# Side-chain changes in a minibinder against a Paenibacillus Sm domain-containing protein

The binder covers a surface of the Paenibacillus Sm domain-containing protein formed by neighbouring β-strands, their adjoining loops and nearby helical segments. This surface presents aliphatic and polar side chains alongside exposed backbone groups.

Target sequence: MLDQQQSTQPTFDQNMFLNTLRKKRTKCTVITVNGVQIKGTIGAFDKYVIVLQDSFGKQHTLYKSALSTIIPEFPVDLHPSSASQ

Starting 72-residue minibinder: SRAGNVFKYILQFFKELRKQGIDIEDKDEAVKELKKYLKENGVKTTLSDETLKEHIPLAKEALKKGNYYTFN

Here is the predicted structure of the unmutated complex.
């Protein structure tokens, strides 16, 4: 039954997804197009870049064009009402 | 681009297998079938077999949770 929700959910707004991760400080794995995996939390983002802070305290400024996928460590609340600013 | 976003196709490959009820448990076999899929879809990659092998459990887990965002 729940498989249908995953297949029928609307495409997420990128800004809503990134802002939720930033506000909740959710640990995520960021995978770059050249295969690098970086684990950390989103500290900031804008139209072109995402700033990821890793567990060693190092900040990675990553162009969105160099990213493949962001995988949060835990399920994220996907309700539209979570679009607080 | 196909050449740049290999993980997107890794997700697509395992998503298609999951639809068919197929789970390749052996990582070496999974890498072999994945590389065949990438070649058939014209996806070129410089990623090593070890990197592909490291990506497989991440892709499977992301599909299981359904909680990920893929850039174009």
């Amino acid at each position: 039954m729940l498989d249908q929700q995953q297949s029928t959910q609307p495409t997420f707004d990128q800004n809503m997804f990134l802002n939720t991760l930033r506000k909740k400080r959710t640990k995520c794995t960021v995978i770059t197009v050249n295969g690098v995996q970086i684990k950390g939390t989103i500290g900031a983002f804008d139209k072109y870049v995402i700033v990821l802070q890793d567990s060693f305290g190092k900040q990675h400024t990553l162009y969105k064009s160099a990213l493949s996928t962001i995988i949060p460590e835990f399920p994220v609340d996907l309700h539209p009402s979570s679009a607080s600013q | 681009s196909r050449a740049g976003n290999v993980f997107k196709y890794i997700l697509q490959f395992f998503k298609e297998l999951r639809k068919q009820g197929i789970d390749i448990e052996d990582k070496d076999e999974a890498v072999k079938e994945l590389k065949k899929y990438l070649k058939e879809n014209g996806v070129k990659t410089t990623l090593s077999d070890e990197t592909l092998k490291e990506h497989i459990p991440l892709a499977k887990e992301a599909l299981k949770k359904g909680n990920y965002y893929t850039f174009n």

All structures and binding effects are computed, not measured, and may be mistaken.

Initially, binder Tyr69 and Phe71 form backbone hydrogen bonds with target Ile70 and Ser68. Phe7, in the binder's helix 1, rests on target Ile31, Thr69 and Ile71, while helix 3 crosses target Gln37. Each candidate is made from, and compared with, the incumbent, the best design so far. Residues belong to the binder unless assigned to the target.

## Helix 3 and the terminal loops

Together, Leu47Gly, Glu54Arg and Leu58Phe rank far worse than the starting design. Loop residue 47 loses its contact with target Asn34. In helix 3, Arg54 remains at the margin of target Gln37, and Phe58 adds target Thr29. Asn67 also loses its hydrogen bond to the target Phe74 backbone. Lost packing and glycine's flexibility may contribute, but no change is isolated.

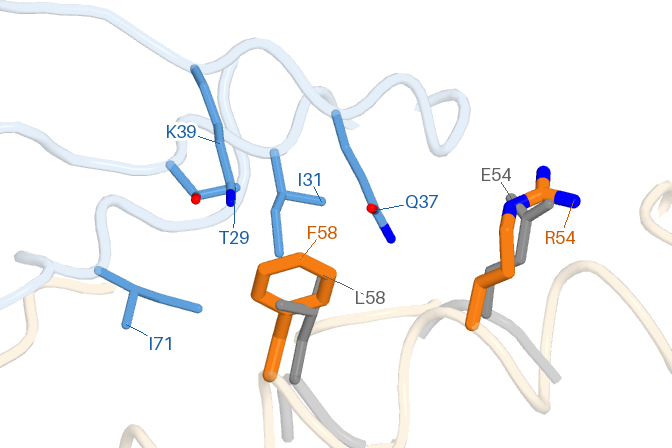
Leu58Phe and Glu54Arg near target Thr29, Ile31 and Gln37, with old side chains gray, new ones orange and target residues blue. Dashes in these pictures mark polar contacts in a single prediction; a bond that most other predictions lack is treated as absent in the text.

Leu58Ser is predicted to be neutral, and the incumbent stays. Serine replaces packing against target Gln37 with a hydrogen bond, apparently an even exchange.

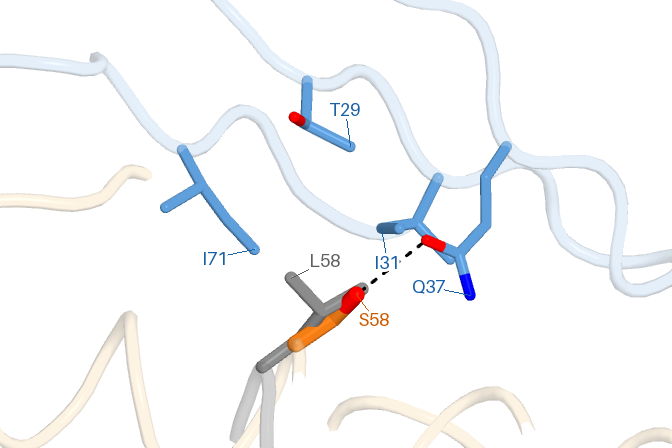
Leu58Ser beside target Thr29, Ile31 and Gln37.

Asn5Gln with Phe71Trp is predicted to weaken binding greatly. The longer Gln5 loses the hydrogen bond and packing that Asn5 makes with target Ser68. Trp71 keeps its backbone bond and adds target Ile50 and Thr69, while Asn67 again releases target Pro72 and Phe74. Either enlarged side chain could be responsible.

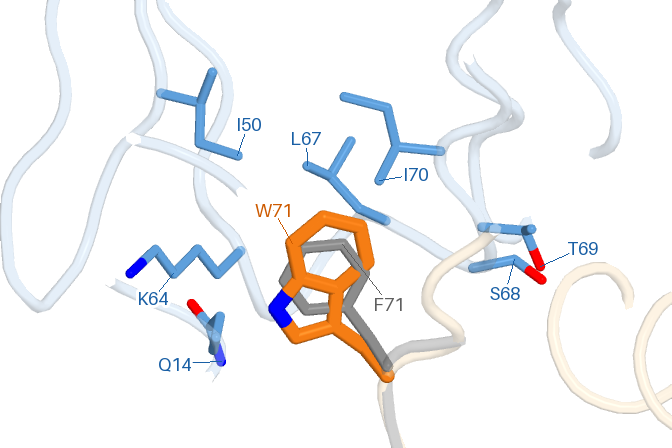
Phe71Trp among target Ile50, Lys64, Leu67 and Ile70.

With His55Asn, computed binding goes down. The histidine in helix 3 lies against target Gly35 and Gln37 and hydrogen-bonds to the latter, whereas asparagine only grazes them. The smaller amide probably lacks the ring's reach and flat packing surface.

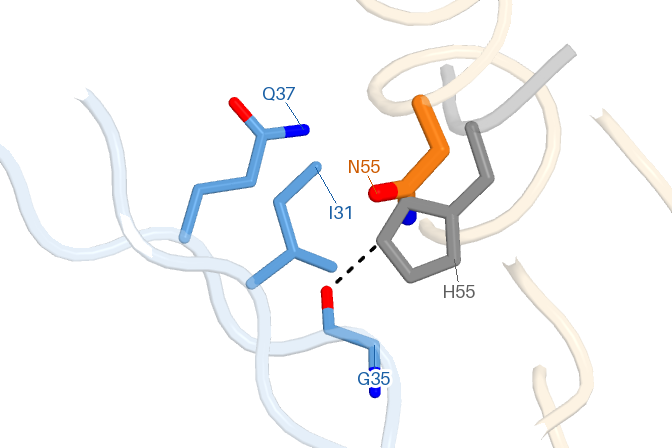
His55Asn facing target Ile31, Gly35 and Gln37.

## The loops around target Val33, Asn34 and Ser68

Gly4Glu with Asn5Asp ranks better, and both enter the incumbent. Asp5 preserves the contacts with target Ser68 and also lies against target Val33, which Glu4 merely brushes. Aspartate matches asparagine in length and accepts hydrogen bonds well, which may suit the serine hydroxyl, although credit belongs to the pair.

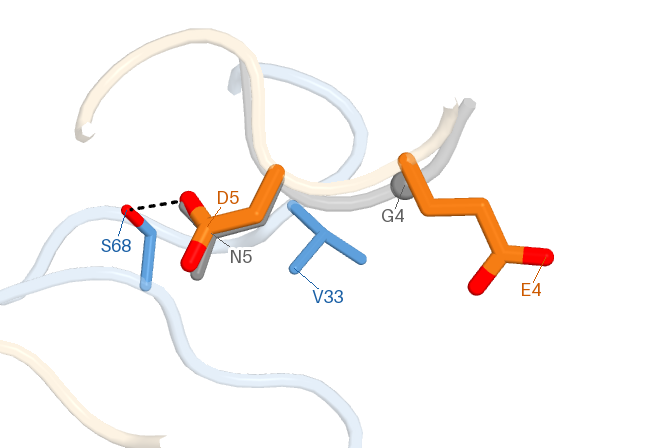
Asn5Asp and Gly4Glu near target Val33 and Ser68.

The combination of Glu4Leu, Leu47Met and Phe71Leu is predicted to be deleterious. Residue 4 stays peripheral, and Met47 adds target Gly35. Leu71 keeps its backbone bond and gains target Thr69, but gives up packing with target Gln14, Ile50 and Ser68. The cost cannot be assigned to one change.

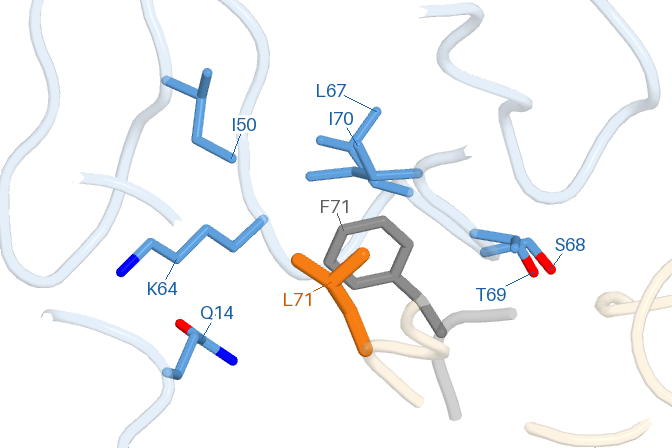
Phe71Leu among target Gln14, Ile50, Leu67 and Ser68.

Leu47Trp is predicted to strengthen binding and is carried forward. Leucine meets only target Asn34, whereas tryptophan also covers target Gly35. His55 gains contact with target Ile31 and a hydrogen bond to the target Gly35 backbone. A broad indole plausibly suits a surface where glycine leaves the backbone exposed.

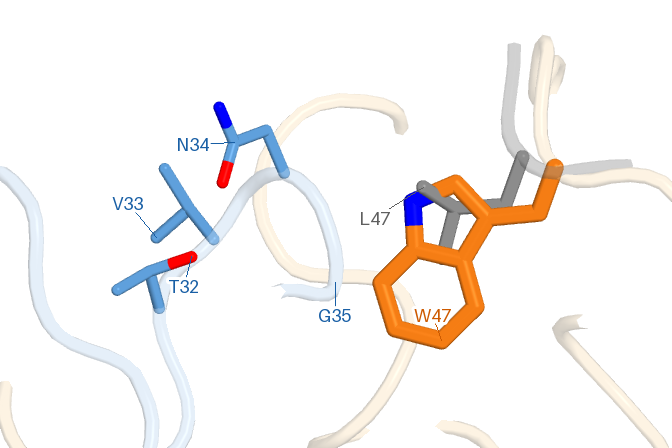
Leu47Trp beside target Val33, Asn34 and Gly35.

## The strand face and its borders

Leu11Phe with Leu58Phe ranks worse. Residue 11, in helix 1, loses its faint contact with target Thr69. Phe58 extends to target Ile71, but Tyr68 leaves target Thr69 and Ile71, suggesting that the added rings crowd existing packing.

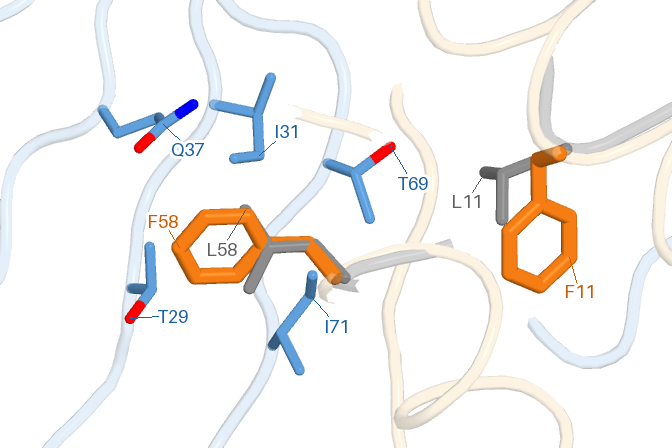
Leu58Phe and Leu11Phe near target Ile31, Thr69 and Ile71.

Ala62Ser, Asn67Ser and Tyr69Met leave computed binding about level and are not retained. Ser62 still meets target Ile71. Ser67 keeps target Pro75 but loses hydrogen bonds to the backbone of target Phe74 and Val76. Met69 trades a hydrogen bond to target Gln14 for packing with target Leu18 and Ile70, so gains may offset losses.

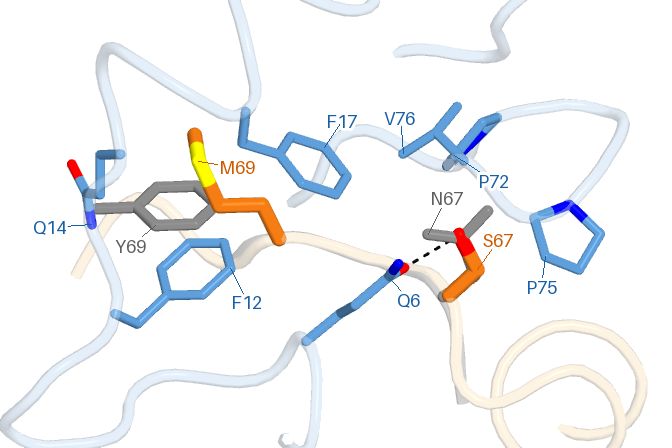
Tyr69Met and Asn67Ser with target Gln14, Phe17, Pro72 and Pro75.

With Phe7Gln and Phe71Arg, computed binding falls sharply. The binder can no longer be placed reliably, so its new contacts are unknown. In the incumbent, Phe7 covers target Ile31 and Ile71, and Phe71 sits among target Ile50, Leu67 and Ile70. Polar or charged replacements probably suit these hydrophobic patches poorly, though their separate effects are unresolved.

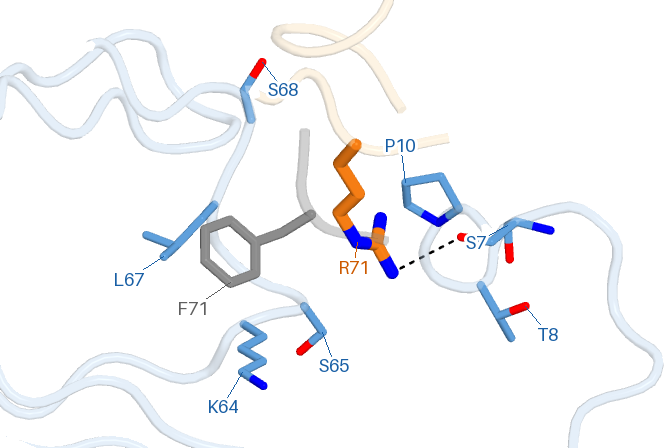
Phe71Arg drawn with target Lys64, Ser65, Leu67 and Ser68.

Glu4Ala, Ala62Val and Tyr68Trp are jointly predicted to be harmful. Ala4 remains marginal and Val62 keeps target Ile71, but Trp68 loses that residue, and Lys65 loses its hydrogen bond to the target Glu73 backbone. Excess bulk around target Ile71 is one possible cause.

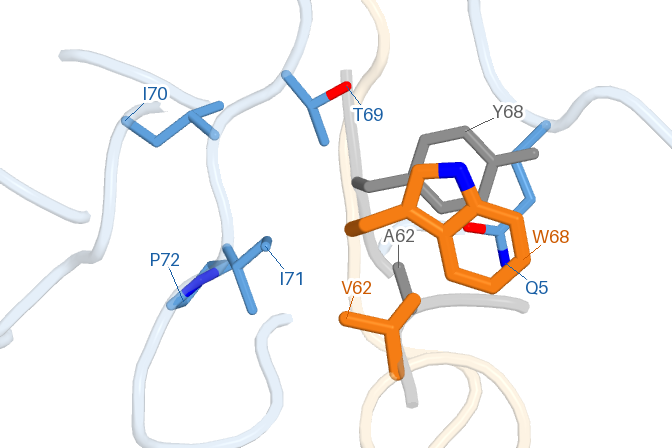
Tyr68Trp and Ala62Val near target Thr69, Ile71 and Pro72.

## The target segment from Ile31 to Gln37

The candidate carrying Glu4Leu and Val6Lys ranks worse. Leu4 skims target Val33 as glutamate does, and Lys6 newly comes just within reach of it. These contacts do not explain the decline.

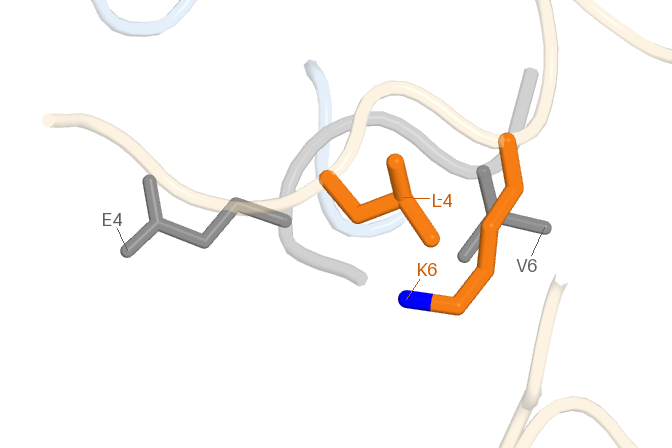
Glu4Leu and Val6Lys, with no target residue near enough to show.

His55Glu is predicted to be strongly deleterious. Glutamate keeps both packing and a hydrogen bond with target Gln37, but loses target Ile31 and Gly35, including the backbone bond. Taken with His55Asn, this suggests that the ring matters because it bridges these residues, and its NH can donate to a backbone carbonyl as a carboxylate cannot.

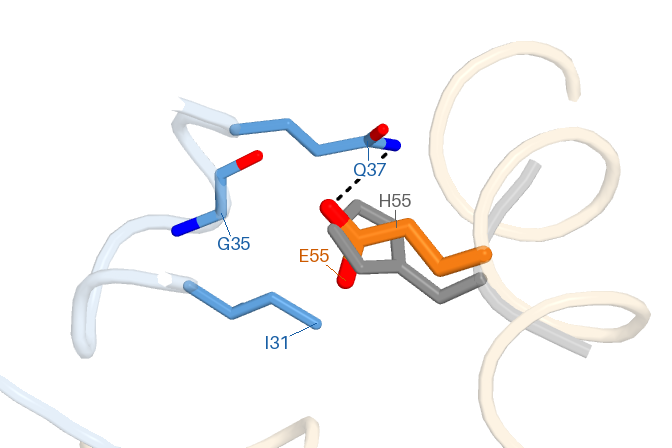
His55Glu facing target Ile31, Gly35 and Gln37.

Ala3Pro ranks about the same as the incumbent and is set aside. Alanine has no lasting contact with the target, and proline only grazes target Val33.

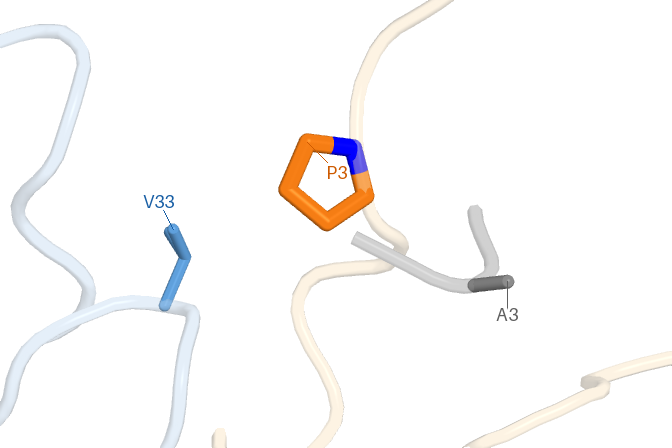
Ala3Pro near target Val33, with the old binder superposed on the new pose.

## The terminal loops and the interface rim

Glu54Tyr, Asn67Ala and Phe71Leu are predicted to be harmless together, leaving the incumbent in place. Tyr54 settles against target Gln37, Ala67 loses the hydrogen bonds to the target backbone, and Leu71 again leaves target Ile50. The tyrosine may compensate, or the losses may cost little.

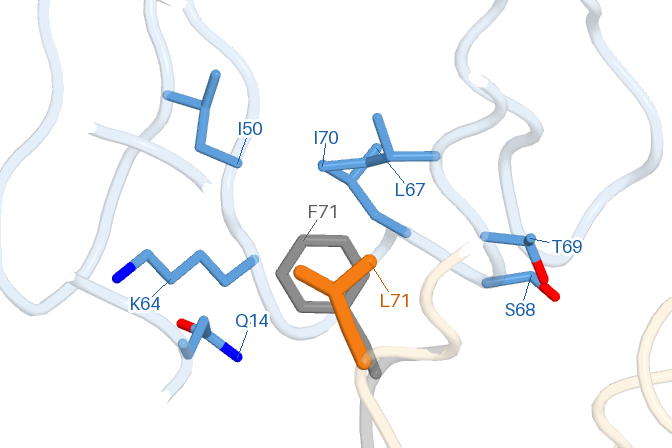
Phe71Leu with target Ile50, Lys64, Thr69 and Ile70.

Computed binding is essentially unchanged by Glu4Met, which is not kept. Both side chains only brush target Val33, consistent with a peripheral position.

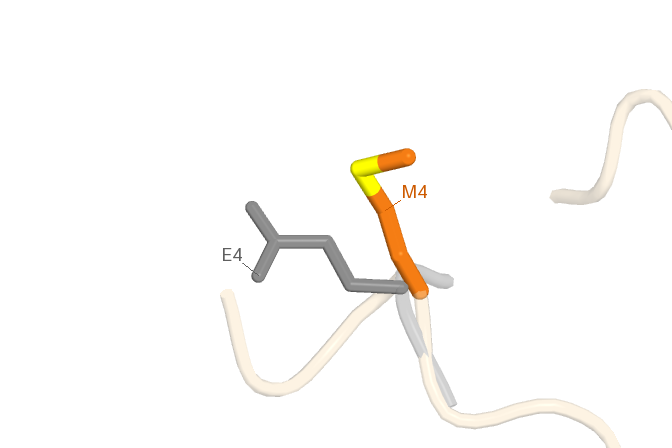
Glu4Met, with no target residue within drawing distance.

Tyr69Met alone is predicted to be neutral and is not adopted. Methionine loses the hydrogen bond to target Gln14 but retains packing with target Phe12, Gln14 and Phe17, adding target Leu18 and Ile70. With the backbone pairing intact, a flexible hydrophobic side chain appears sufficient.

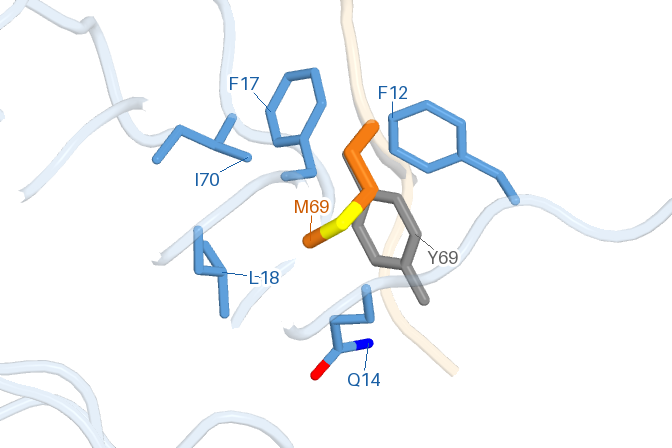
Tyr69Met among target Phe12, Gln14, Phe17, Leu18 and Ile70.

Phe71Tyr is predicted to weaken binding. Tyrosine gains a hydrogen bond to target Gln14 but loses packing with target Ile50 and Ser68, while Asn67 releases target Pro72 and Phe74. Accommodating the hydroxyl may draw the ring out of its hydrophobic seat.

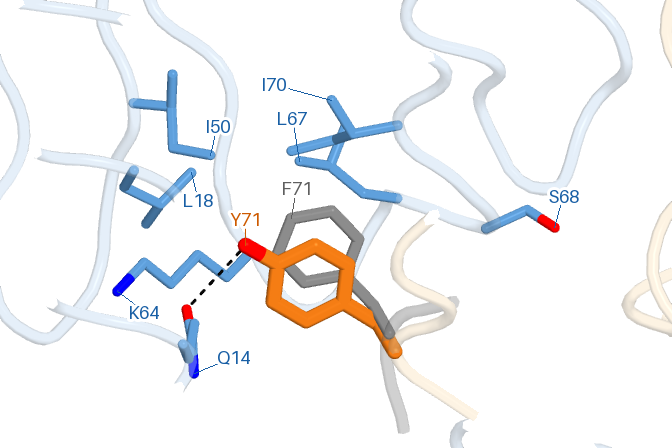
Phe71Tyr near target Gln14, Ile50, Leu67 and Ile70.

With Ala3Pro, Ile10Met and Thr45Asn, computed binding goes up, and this candidate becomes the incumbent. None of these positions holds a persistent target contact before or after. Elsewhere, Arg2 gains hydrogen bonds to the backbone of target Ser65 and Leu67, and Trp47 to that of target Val33, while Leu58 leaves target Ile31. The benefit is presumably indirect, perhaps through loop conformation, and cannot be credited to Ala3Pro, which is neutral alone.

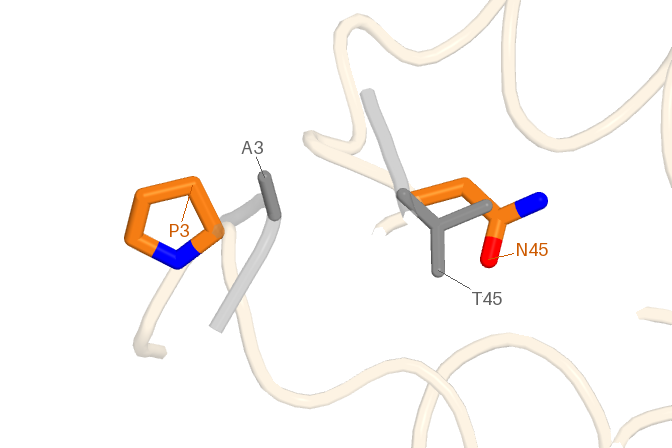
Ala3Pro and Thr45Asn, with no target residue close enough to appear.

## The complete interface

The best design ranks far better than the start and has a confidently predicted interface. It carries Ala3Pro, Gly4Glu, Asn5Asp, Ile10Met, Thr45Asn and Leu47Trp.

Final sequence: SRPEDVFKYMLQFFKELRKQGIDIEDKDEAVKELKKYLKENGVKNTWSDETLKEHIPLAKEALKKGNYYTFN

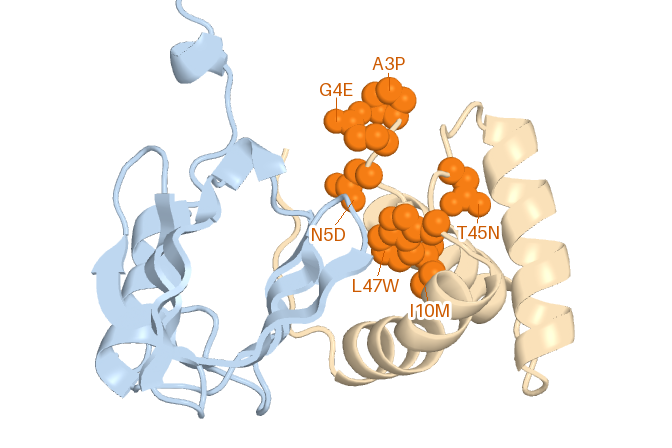
The final complex, with the target pale blue, the binder pale orange and side chains that differ from the start as orange spheres.

The predictions favor a binder that pairs the backbone of residues 69 and 71 with target Ile70 and Ser68, and covers the nearby hydrophobic patches with phenylalanines at 7 and 71. Position 69 accepts tyrosine or methionine, whereas leucine at 71 is tolerated in one combination and not in another. Around target Gly35, they favor histidine at 55, which combines packing with hydrogen bonding, and a broad tryptophan at 47. A short hydrogen-bonding side chain at 5, best seen as Asp5 alongside Glu4, appears to suit target Ser68, with Arg2 bonding to the target backbone nearby.

The predictions argue against asparagine or glutamate at 55 and tyrosine at 71. With less certainty, because the changes come in groups, they also disfavor polar replacement of the phenylalanines at 7 and 71, enlargement of residues 5 and 71, glycine at 47, and extra bulk at 11, 58, 62 and 68 over the target's strands.